The target is a NUMOD4 domain-containing protein from bacteria.

Target sequence: MEEIFKNIHGYEGLYQVSNFGRVKSCERFVYKGIRGQTQLLQDKILKQSKQKTGYLSVVLYNLGKKQTHFIHRLVAIAFIPNPENLPEVNHKDENKCNNFVDNLDWITSKNNCNFGTRNERIASKVNTKHIFQYELNGKFVKGWESAIQIQRELGFSRQNILCNANGKTKKAYNYIWKYTEFKPETAQISTQI

Starting minibinder: MDDDDPVIIELRSIDDRYIVYSAFGDDDGWFIPDIPDRATALEILAEMIRRAREELRRRRRRR

The two are predicted to dock like this:
């Protein structure tokens, strides 16, 4: 996999982010102050800071105004489509320092999914149950041996799949996921928001 | 005490185009988008620097 840099939204011409989780300051001319000189800023990979939460961050500047950004979010926004407008970014290997794009996925809020609780750890066999995939109109797509298989083959987060299969969410990745075969009387809207 | 906010003028390259931005502290300055080549962008940068210096002189007189 080759490293690719893309513009960071709101920082076009200033900073780019790579699929490896590196942030680059772009070459540009800058003039500051009344009697300043024009300075050529060269391409430069930014040093990353580790926040108390364990997430990696950078400080970005636009016309002298600074703002801290989490790198996993910069990578996901730039490289991973988010048609469901999910609020958070997950590290698939649970390593907050691994911001390679293939380790990231958009997920629901922690507060909207009880499956990722202590009960998930106790019910470890839930990850090995068969799961049935349906289109949003109810058309059957495929049966899967496990959520682990789905994540391995499609790159979808196990957590999002299992939340949908447990009825905590209405859909995941534009599909409906179920532990049982689809039936008209079981096609219901989740009672939780 | 200085009456003027810091001025920042940047010539940025976006894809195959150029942009000149300026800012006067918290105020927006001049913005020239979609410049087709580097030579033209550098000429615009020089003119924007000249205009920024003139604007800062005006702000000092208004205090």
């Amino acid at each position: 996999m080759e490293e690719i840099f893309k513009n960071i939204h709101g920082y076009e011409g200033l900073y780019q982010v790579s699929n490896f989780g590196r942030v680059k300051s772009c070459e540009r001319f800058v003039y500051k102050g009344i009697r300043g000189q024009t300075q050529l800023l060269q391409d430069k990979i930014l040093k990353q800071s580790k926040q108390k939460t364990g997430y990696l961050s950078v400080v970005l500047y636009n016309l002298g105004k600074k703002q801290t950004h989490f790198i996993h979010r910069l990578v996901a926004i730039a490289f991973i489509p988010n048609p469901e407008n999910l609020p958070e970014v997950n590290h698939k290997d649970e390593n907050k320092c691994n911001n390679f794009v293939d380790n990231l996925d958009w997920i629901t809020s922690k507060n909207n999914c009880n499956f990722g609780t202590r009960n998930e750890r106790i019910a470890s066999k839930v990850n090995t149950k068969h799961i049935f995939q349906y289109e949003l109109n109810g058309k059957f797509v495929k049966g899967w041996e496990s959520a682990i298989q789905i994540q391995r083959e499609l790159g979808f987060s196990r957590q999002n799949i299992l939340c949908n299969a447990n009825g905590k969410t209405k859909k995941a990745y534009n599909y409906i996921w179920k532990y049982t075969e689809f039936k008209p009387e079981t096609a219901q809207i989740s009672t939780q928001i | 005490m200085d009456d003027d906010d810091p001025v920042i003028i940047e010539l940025r390259s976006i894809d195959d185009r150029y942009i000149v931005y300026s800012a006067f502290g918290d105020d927006d300055g001049w913005f020239i988008p979609d410049i087709p080549d580097r030579a033209t962008a550098l000429e615009i940068l020089a003119e924007m620097i000249r205009r920024a210096r003139e604007e800062l002189r005006r702000r000092r007189r208004r205090r």

The structures and outcomes below are all computed predictions, and none has been checked by experiment.

## Trial 1: I8G and L11Y

Both swaps are in the binder's first strand. I8 rests against the target's K32 and L63, while L11 lies against the target's F29 and makes a backbone hydrogen bond to it. With both swaps present, predicted binding appears greatly diminished, and the starting design remains the parent. The variant has no reliable placement on the target. Glycine removes a hydrophobic side chain and loosens the strand, and tyrosine adds bulk, so either could be responsible.

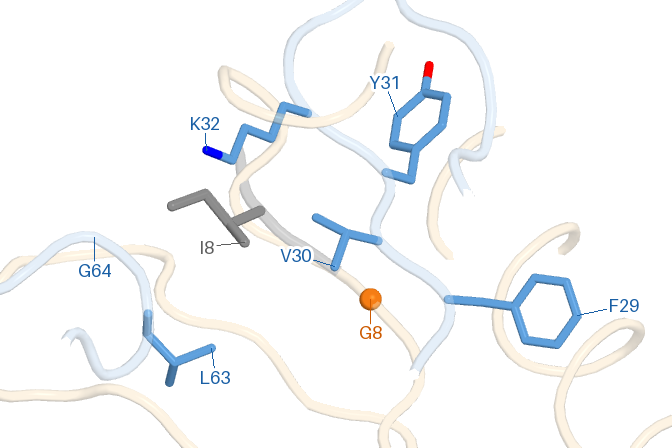
I8G laid onto the parent's pose near target F29, V30, Y31, K32, L63 and G64, with the old side chain gray, the new one orange and target residues blue. In every panel, a dashed line is a polar contact in that particular model; a bond that most other predictions lack is treated as absent in the text.

## Trial 2: I14N and R38E

The binder's I14, in the first strand, contacts the target's loop residues E12 and G13. R38, in the binder's helix, leans on target F29. This variant is predicted to fall far short of the parent, and no convincing complex emerges. One swap makes a hydrophobic contact polar and the other reverses a charge, but their effects cannot be separated.

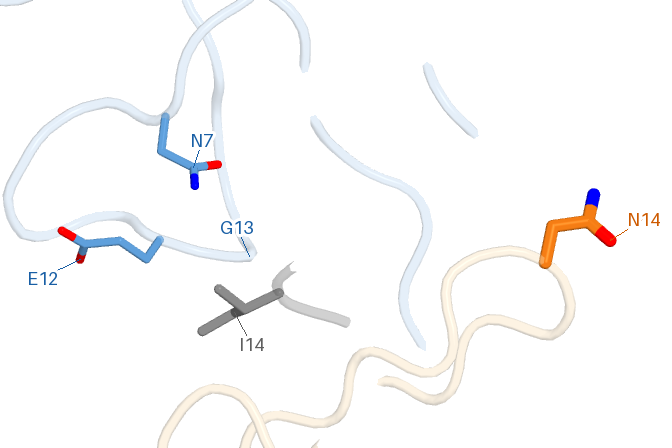
I14N laid onto the parent's pose, with target N7, E12 and G13.

## Trial 3: L56V

L56 sits late in the binder's helix, against the target's loop residue I34. For the L56V variant, predicted binding improves, so it becomes the parent. V56 touches the same I34. The shorter hydrophobic side chain may fit more comfortably there, though the contacts alone don't explain the gain.

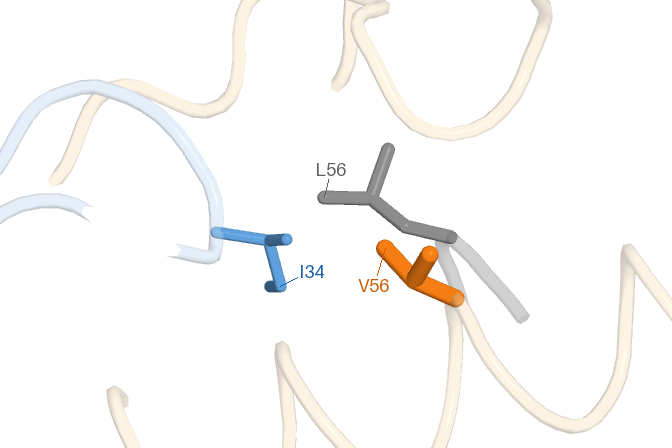
L56V beside target I34.

## Trial 4: I8P

In the parent, the binder's I8 sits against target L63. In the I8P variant, modelled recognition of the target is far poorer, and the swap is dropped. The binder no longer docks with any certainty. Proline lacks a backbone NH and suits strands badly, so it probably distorts the segment that pairs with the target, besides giving up the isoleucine side chain.

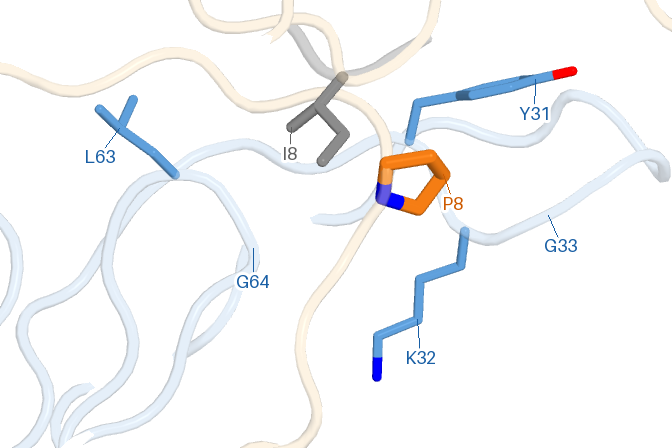
I8P with target Y31, K32, G33, L63 and G64.

## Trial 5: I9M and A52F

The binder's strand residue I9 meets target Y31 through both its side chain and a backbone hydrogen bond. A52, in the helix, only grazes target I34. If both swaps are made, the binder is expected to bind about equally well, and the parent stays.

M9 keeps the hydrogen bond but loses the side-chain contact, while F52 now reaches Y31. The backbone bond to target G33 moves from binder V7 to P6, V7 meets target K32, and I8 gains a backbone bond to Y31. Meanwhile, binder I8 and L45 lose touch with target L63 and F29, respectively. The gains and losses may roughly cancel.

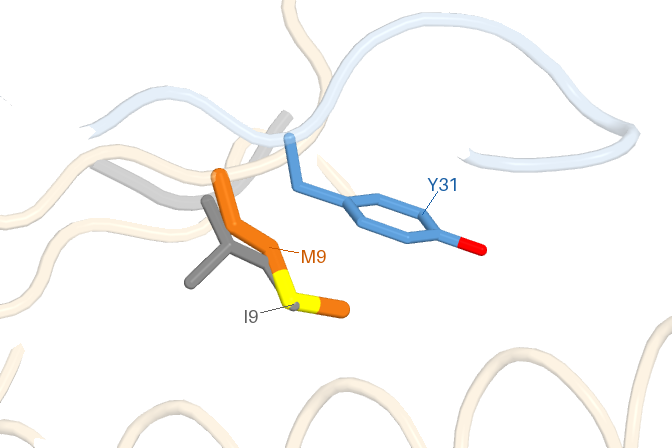
I9M beside target Y31.

## Trial 6: I8W and I49L

The binder's I8 contacts target L63 from the strand, and I49 contacts target Y31 from the helix. With these swaps, predicted binding appears sharply reduced, so neither is kept. The model finds no dependable binding position. Tryptophan may be too large beside L63, or leucine's different branching may fit Y31 poorly.

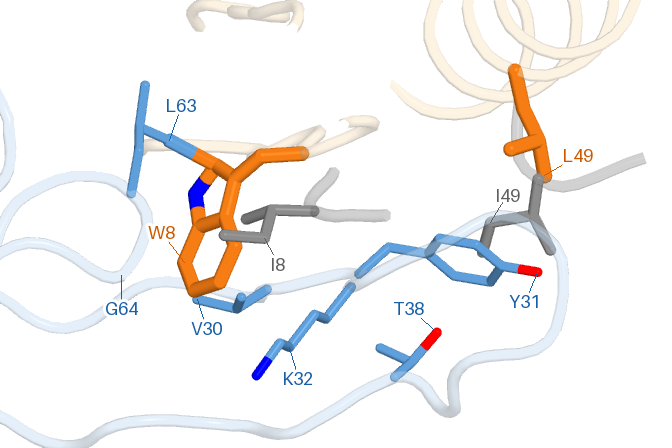
I8W and I49L with target V30, Y31, K32, T38, L63 and G64.

## Trial 7: L45V

L45 is one of the binder's helix residues lying against target F29. The L45V variant underperforms the parent by a wide predicted margin, and its placement on the target is unresolved. Valine is shorter and less favorable in a helix, so it may leave a gap beside F29 or weaken the binder's fold. The same substitution helps at position 56, which shows how much the surroundings matter.

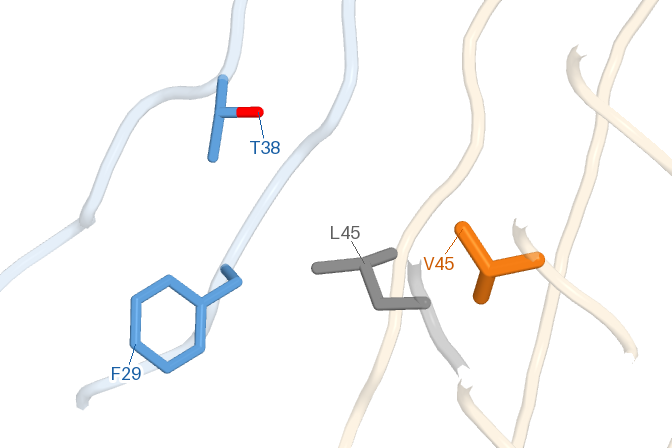
L45V with target F29 and T38.

## Trial 8: V7L and S13R

V7, in the loop before the binder's first strand, makes a backbone hydrogen bond to target G33. S13, in that strand, just brushes target G13. For this pair, binding is predicted to improve, and both swaps pass into the new parent.

L7 keeps the hydrogen bond and adds contacts with target Y31, G33 and I34. R13 is as peripheral as the serine, and binder I14 loses its contact with G13. Leucine's longer reach is the more obvious explanation, but the swaps are not tested separately.

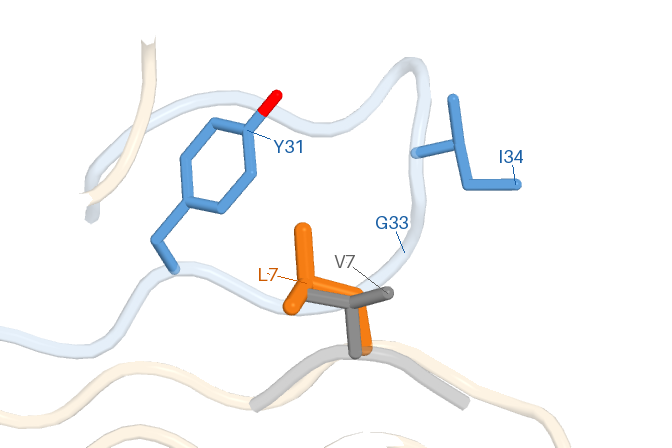
V7L with target Y31, G33 and I34.

## Trial 9: L7A

This swap trims the binder's L7, which touches target Y31, G33 and I34. Predicted recognition is poorer in the L7A variant, so leucine stays. A7 retains only the backbone bond to G33. Binder P6 picks up a contact with I34, but binder R53 loses its hydrogen bond to the I34 backbone. A larger hydrophobic side chain at position 7 seems to help hold this target loop.

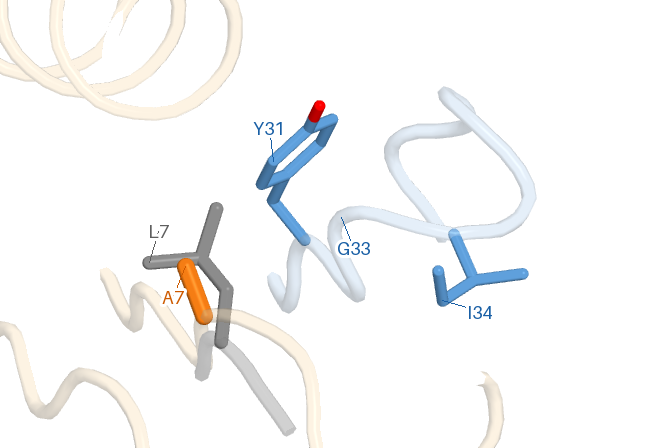
L7A with target Y31, G33 and I34.

## Trial 10: E10K

E10, in the binder's first strand, lies against target V30 and L63. If E10K is made, the binder is expected to bind far worse, and the swap is discarded. No trustworthy docked structure results. Lysine could offer similar nonpolar contact, so charge is the likelier problem: target R28 is nearby and would repel it.

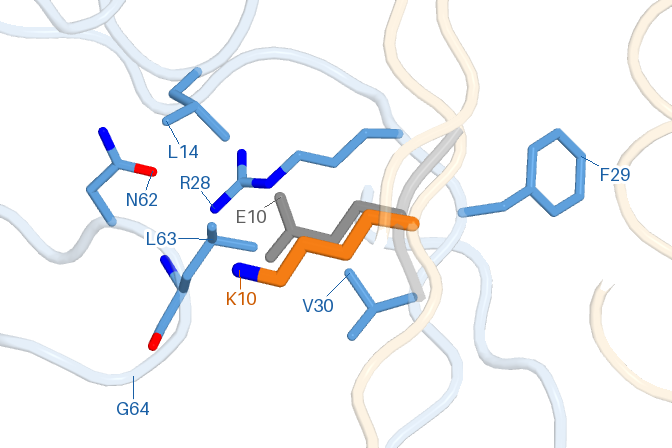
E10K laid onto the parent's pose, with target L14, R28, F29, V30, N62, L63 and G64.

## Trial 11: R13K and L42Y

The binder's R13 makes only glancing contact with target G13, while L42 presses on target F29 from the helix. With both swaps, modelled binding appears much weaker, and the parent is unchanged.

K13 stays peripheral and Y42 still touches F29. However, binder R38 loses F29, R53 loses its bond to the target's I34 backbone, and R60 comes close to the like-charged target R35. The bulky tyrosine may displace the helix, though a contribution from R13K cannot be excluded.

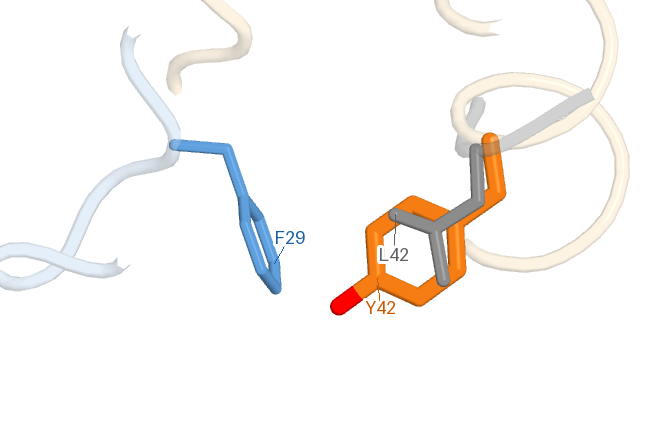
L42Y beside target F29.

## Trial 12: R53M

From the binder's helix, R53 hydrogen bonds to target Y31 and to the backbone of target I34. The R53M variant is predicted to underperform the parent and is set aside. M53 hardly reaches either residue. Methionine keeps a long, flexible side chain but cannot replace arginine's hydrogen bonds, which probably accounts for the loss.

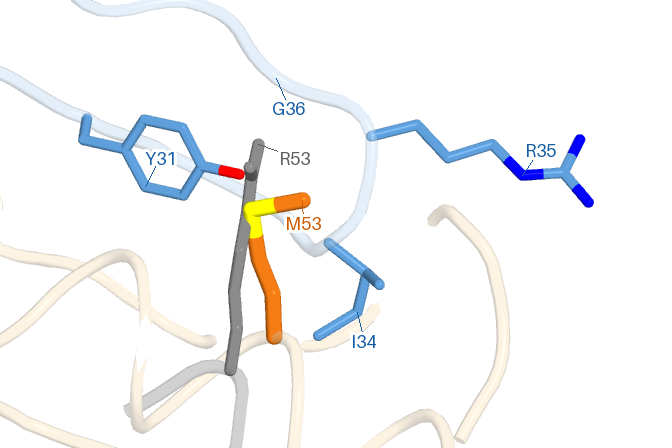
R53M with target Y31, I34, R35 and G36.

## Trial 13: R12Y and D15H

The binder's strand residue R12 contacts target L14 and hydrogen bonds to target N62. D15, in the following loop, skims target N7. For this variant, predicted binding deteriorates badly, so neither swap is carried forward.

Y12 touches G13 and L14 but lacks the N62 bond, and H15 has no persistent partner. Binder E10 gains a salt bridge with target R28, and binder Y21 a hydrogen bond to the target's L63 backbone, while I8 loses L63. Losing the N62 bond is a plausible cause, although the paired swap leaves that open.

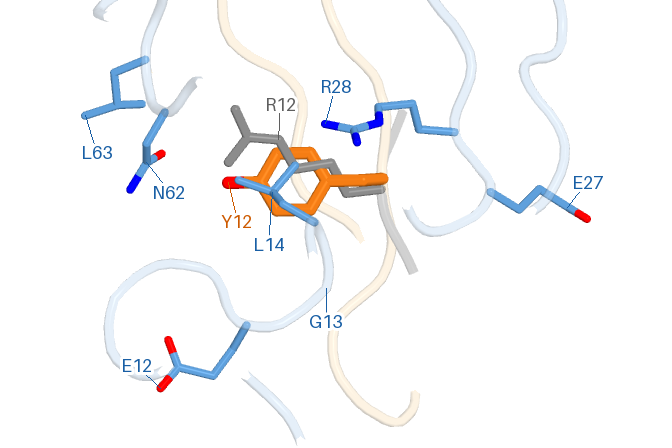
R12Y with target E12, G13, L14, E27, R28, N62 and L63.

## Trial 14: I49L and R60Y

Both positions are in the binder's helix, where I49 contacts target Y31 and R60 has a marginal contact with target I34. In this variant, computed recognition is far poorer, and the parent stands. The binder's position on the target becomes uncertain. I49L is shared with trial 6, which casts suspicion on it, but it is never tested alone.

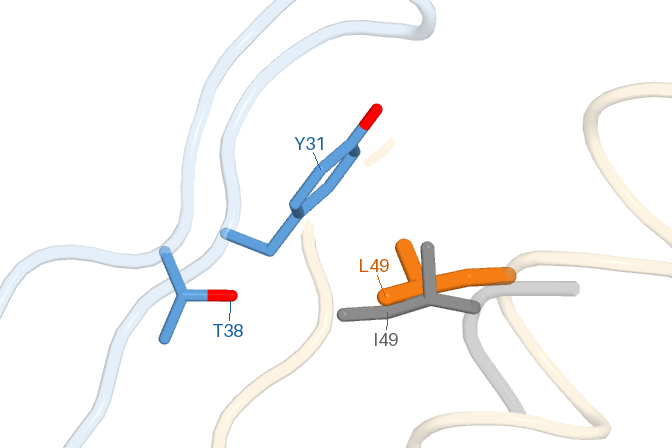
I49L with target Y31 and T38.

## Trial 15: D15Q

The binder's D15 sits at the edge of the interface, in faint contact with target N7. If D15Q is made, the binder is expected to bind about as well as the parent, which is retained. Q15 finds no lasting target contact, and binder R60 moves near the like-charged target R35. The aspartate appears dispensable, which points tentatively to R12Y as the trouble in trial 13.

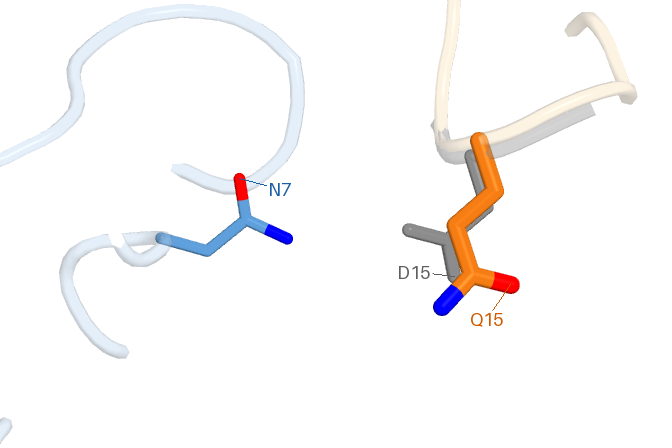
D15Q near target N7.

## Trial 16: I9V

The binder's I9 lies against target Y31 and shares a backbone hydrogen bond with it. In the presence of I9V, predicted binding appears greatly enhanced, and the swap is kept.

V9 preserves both interactions. Binder D5 now contacts target G33, and binder R53 settles against Y31 and I34. Valine retains the beta branching that suits a strand while being slightly smaller, which may let the binder close more snugly around Y31.

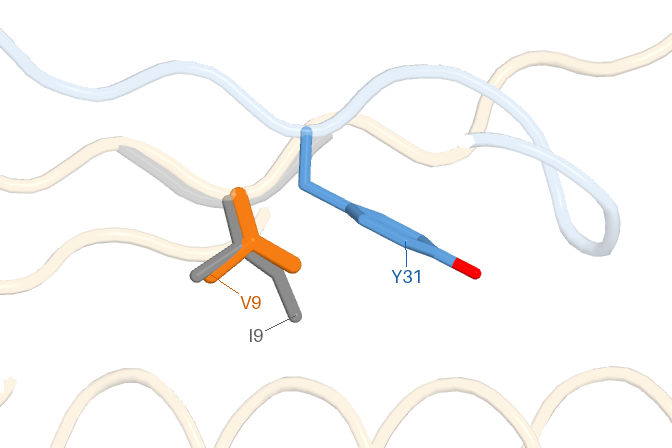
I9V beside target Y31.

## What the predictions favor

The best design comes from trial 16 and carries V7L, I9V, S13R and L56V. It is predicted to bind far better than the starting design, with a confidently modelled interface.

Final sequence: MDDDDPLIVELRRIDDRYIVYSAFGDDDGWFIPDIPDRATALEILAEMIRRAREEVRRRRRRR

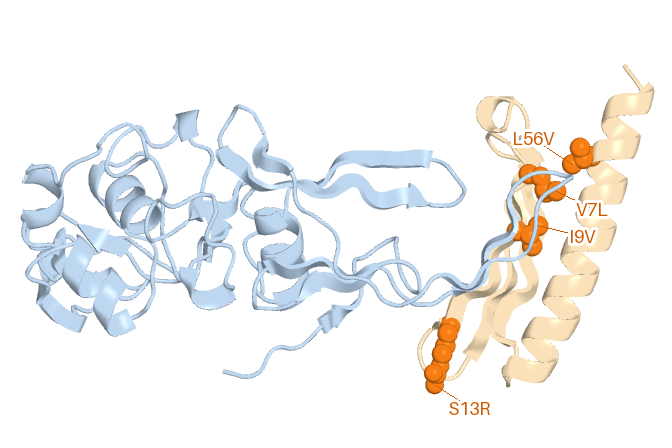
The final complex, with the target pale blue, the binder pale orange and the side chains that differ from the start as orange spheres.

The predictions favor a binder strand running along the target's F29 to G33 stretch, with backbone hydrogen bonds from binder positions 11, 9 and 7 to F29, Y31 and G33. Position 7 does well with leucine, position 9 with compact, branched valine, and position 8 with isoleucine against target L63. Position 10 favors glutamate over lysine, probably because of target R28. R12 is worth keeping for its bond to target N62, while position 15 tolerates glutamine.

The binder's helix should cover the target's aromatic rings, with R38, L42 and L45 on F29 and I49 on Y31. Position 53 favors arginine for its hydrogen bonds to Y31 and the I34 backbone, and position 56 favors valine over leucine beside I34.

The swaps to avoid on their own predicted results are L7A, I8P, E10K, L45V and R53M. Glycine or tryptophan at 8, tyrosine at 11, 12 or 42, asparagine at 14, glutamate at 38 and leucine at 49 are also suspect, though each appears only alongside another swap.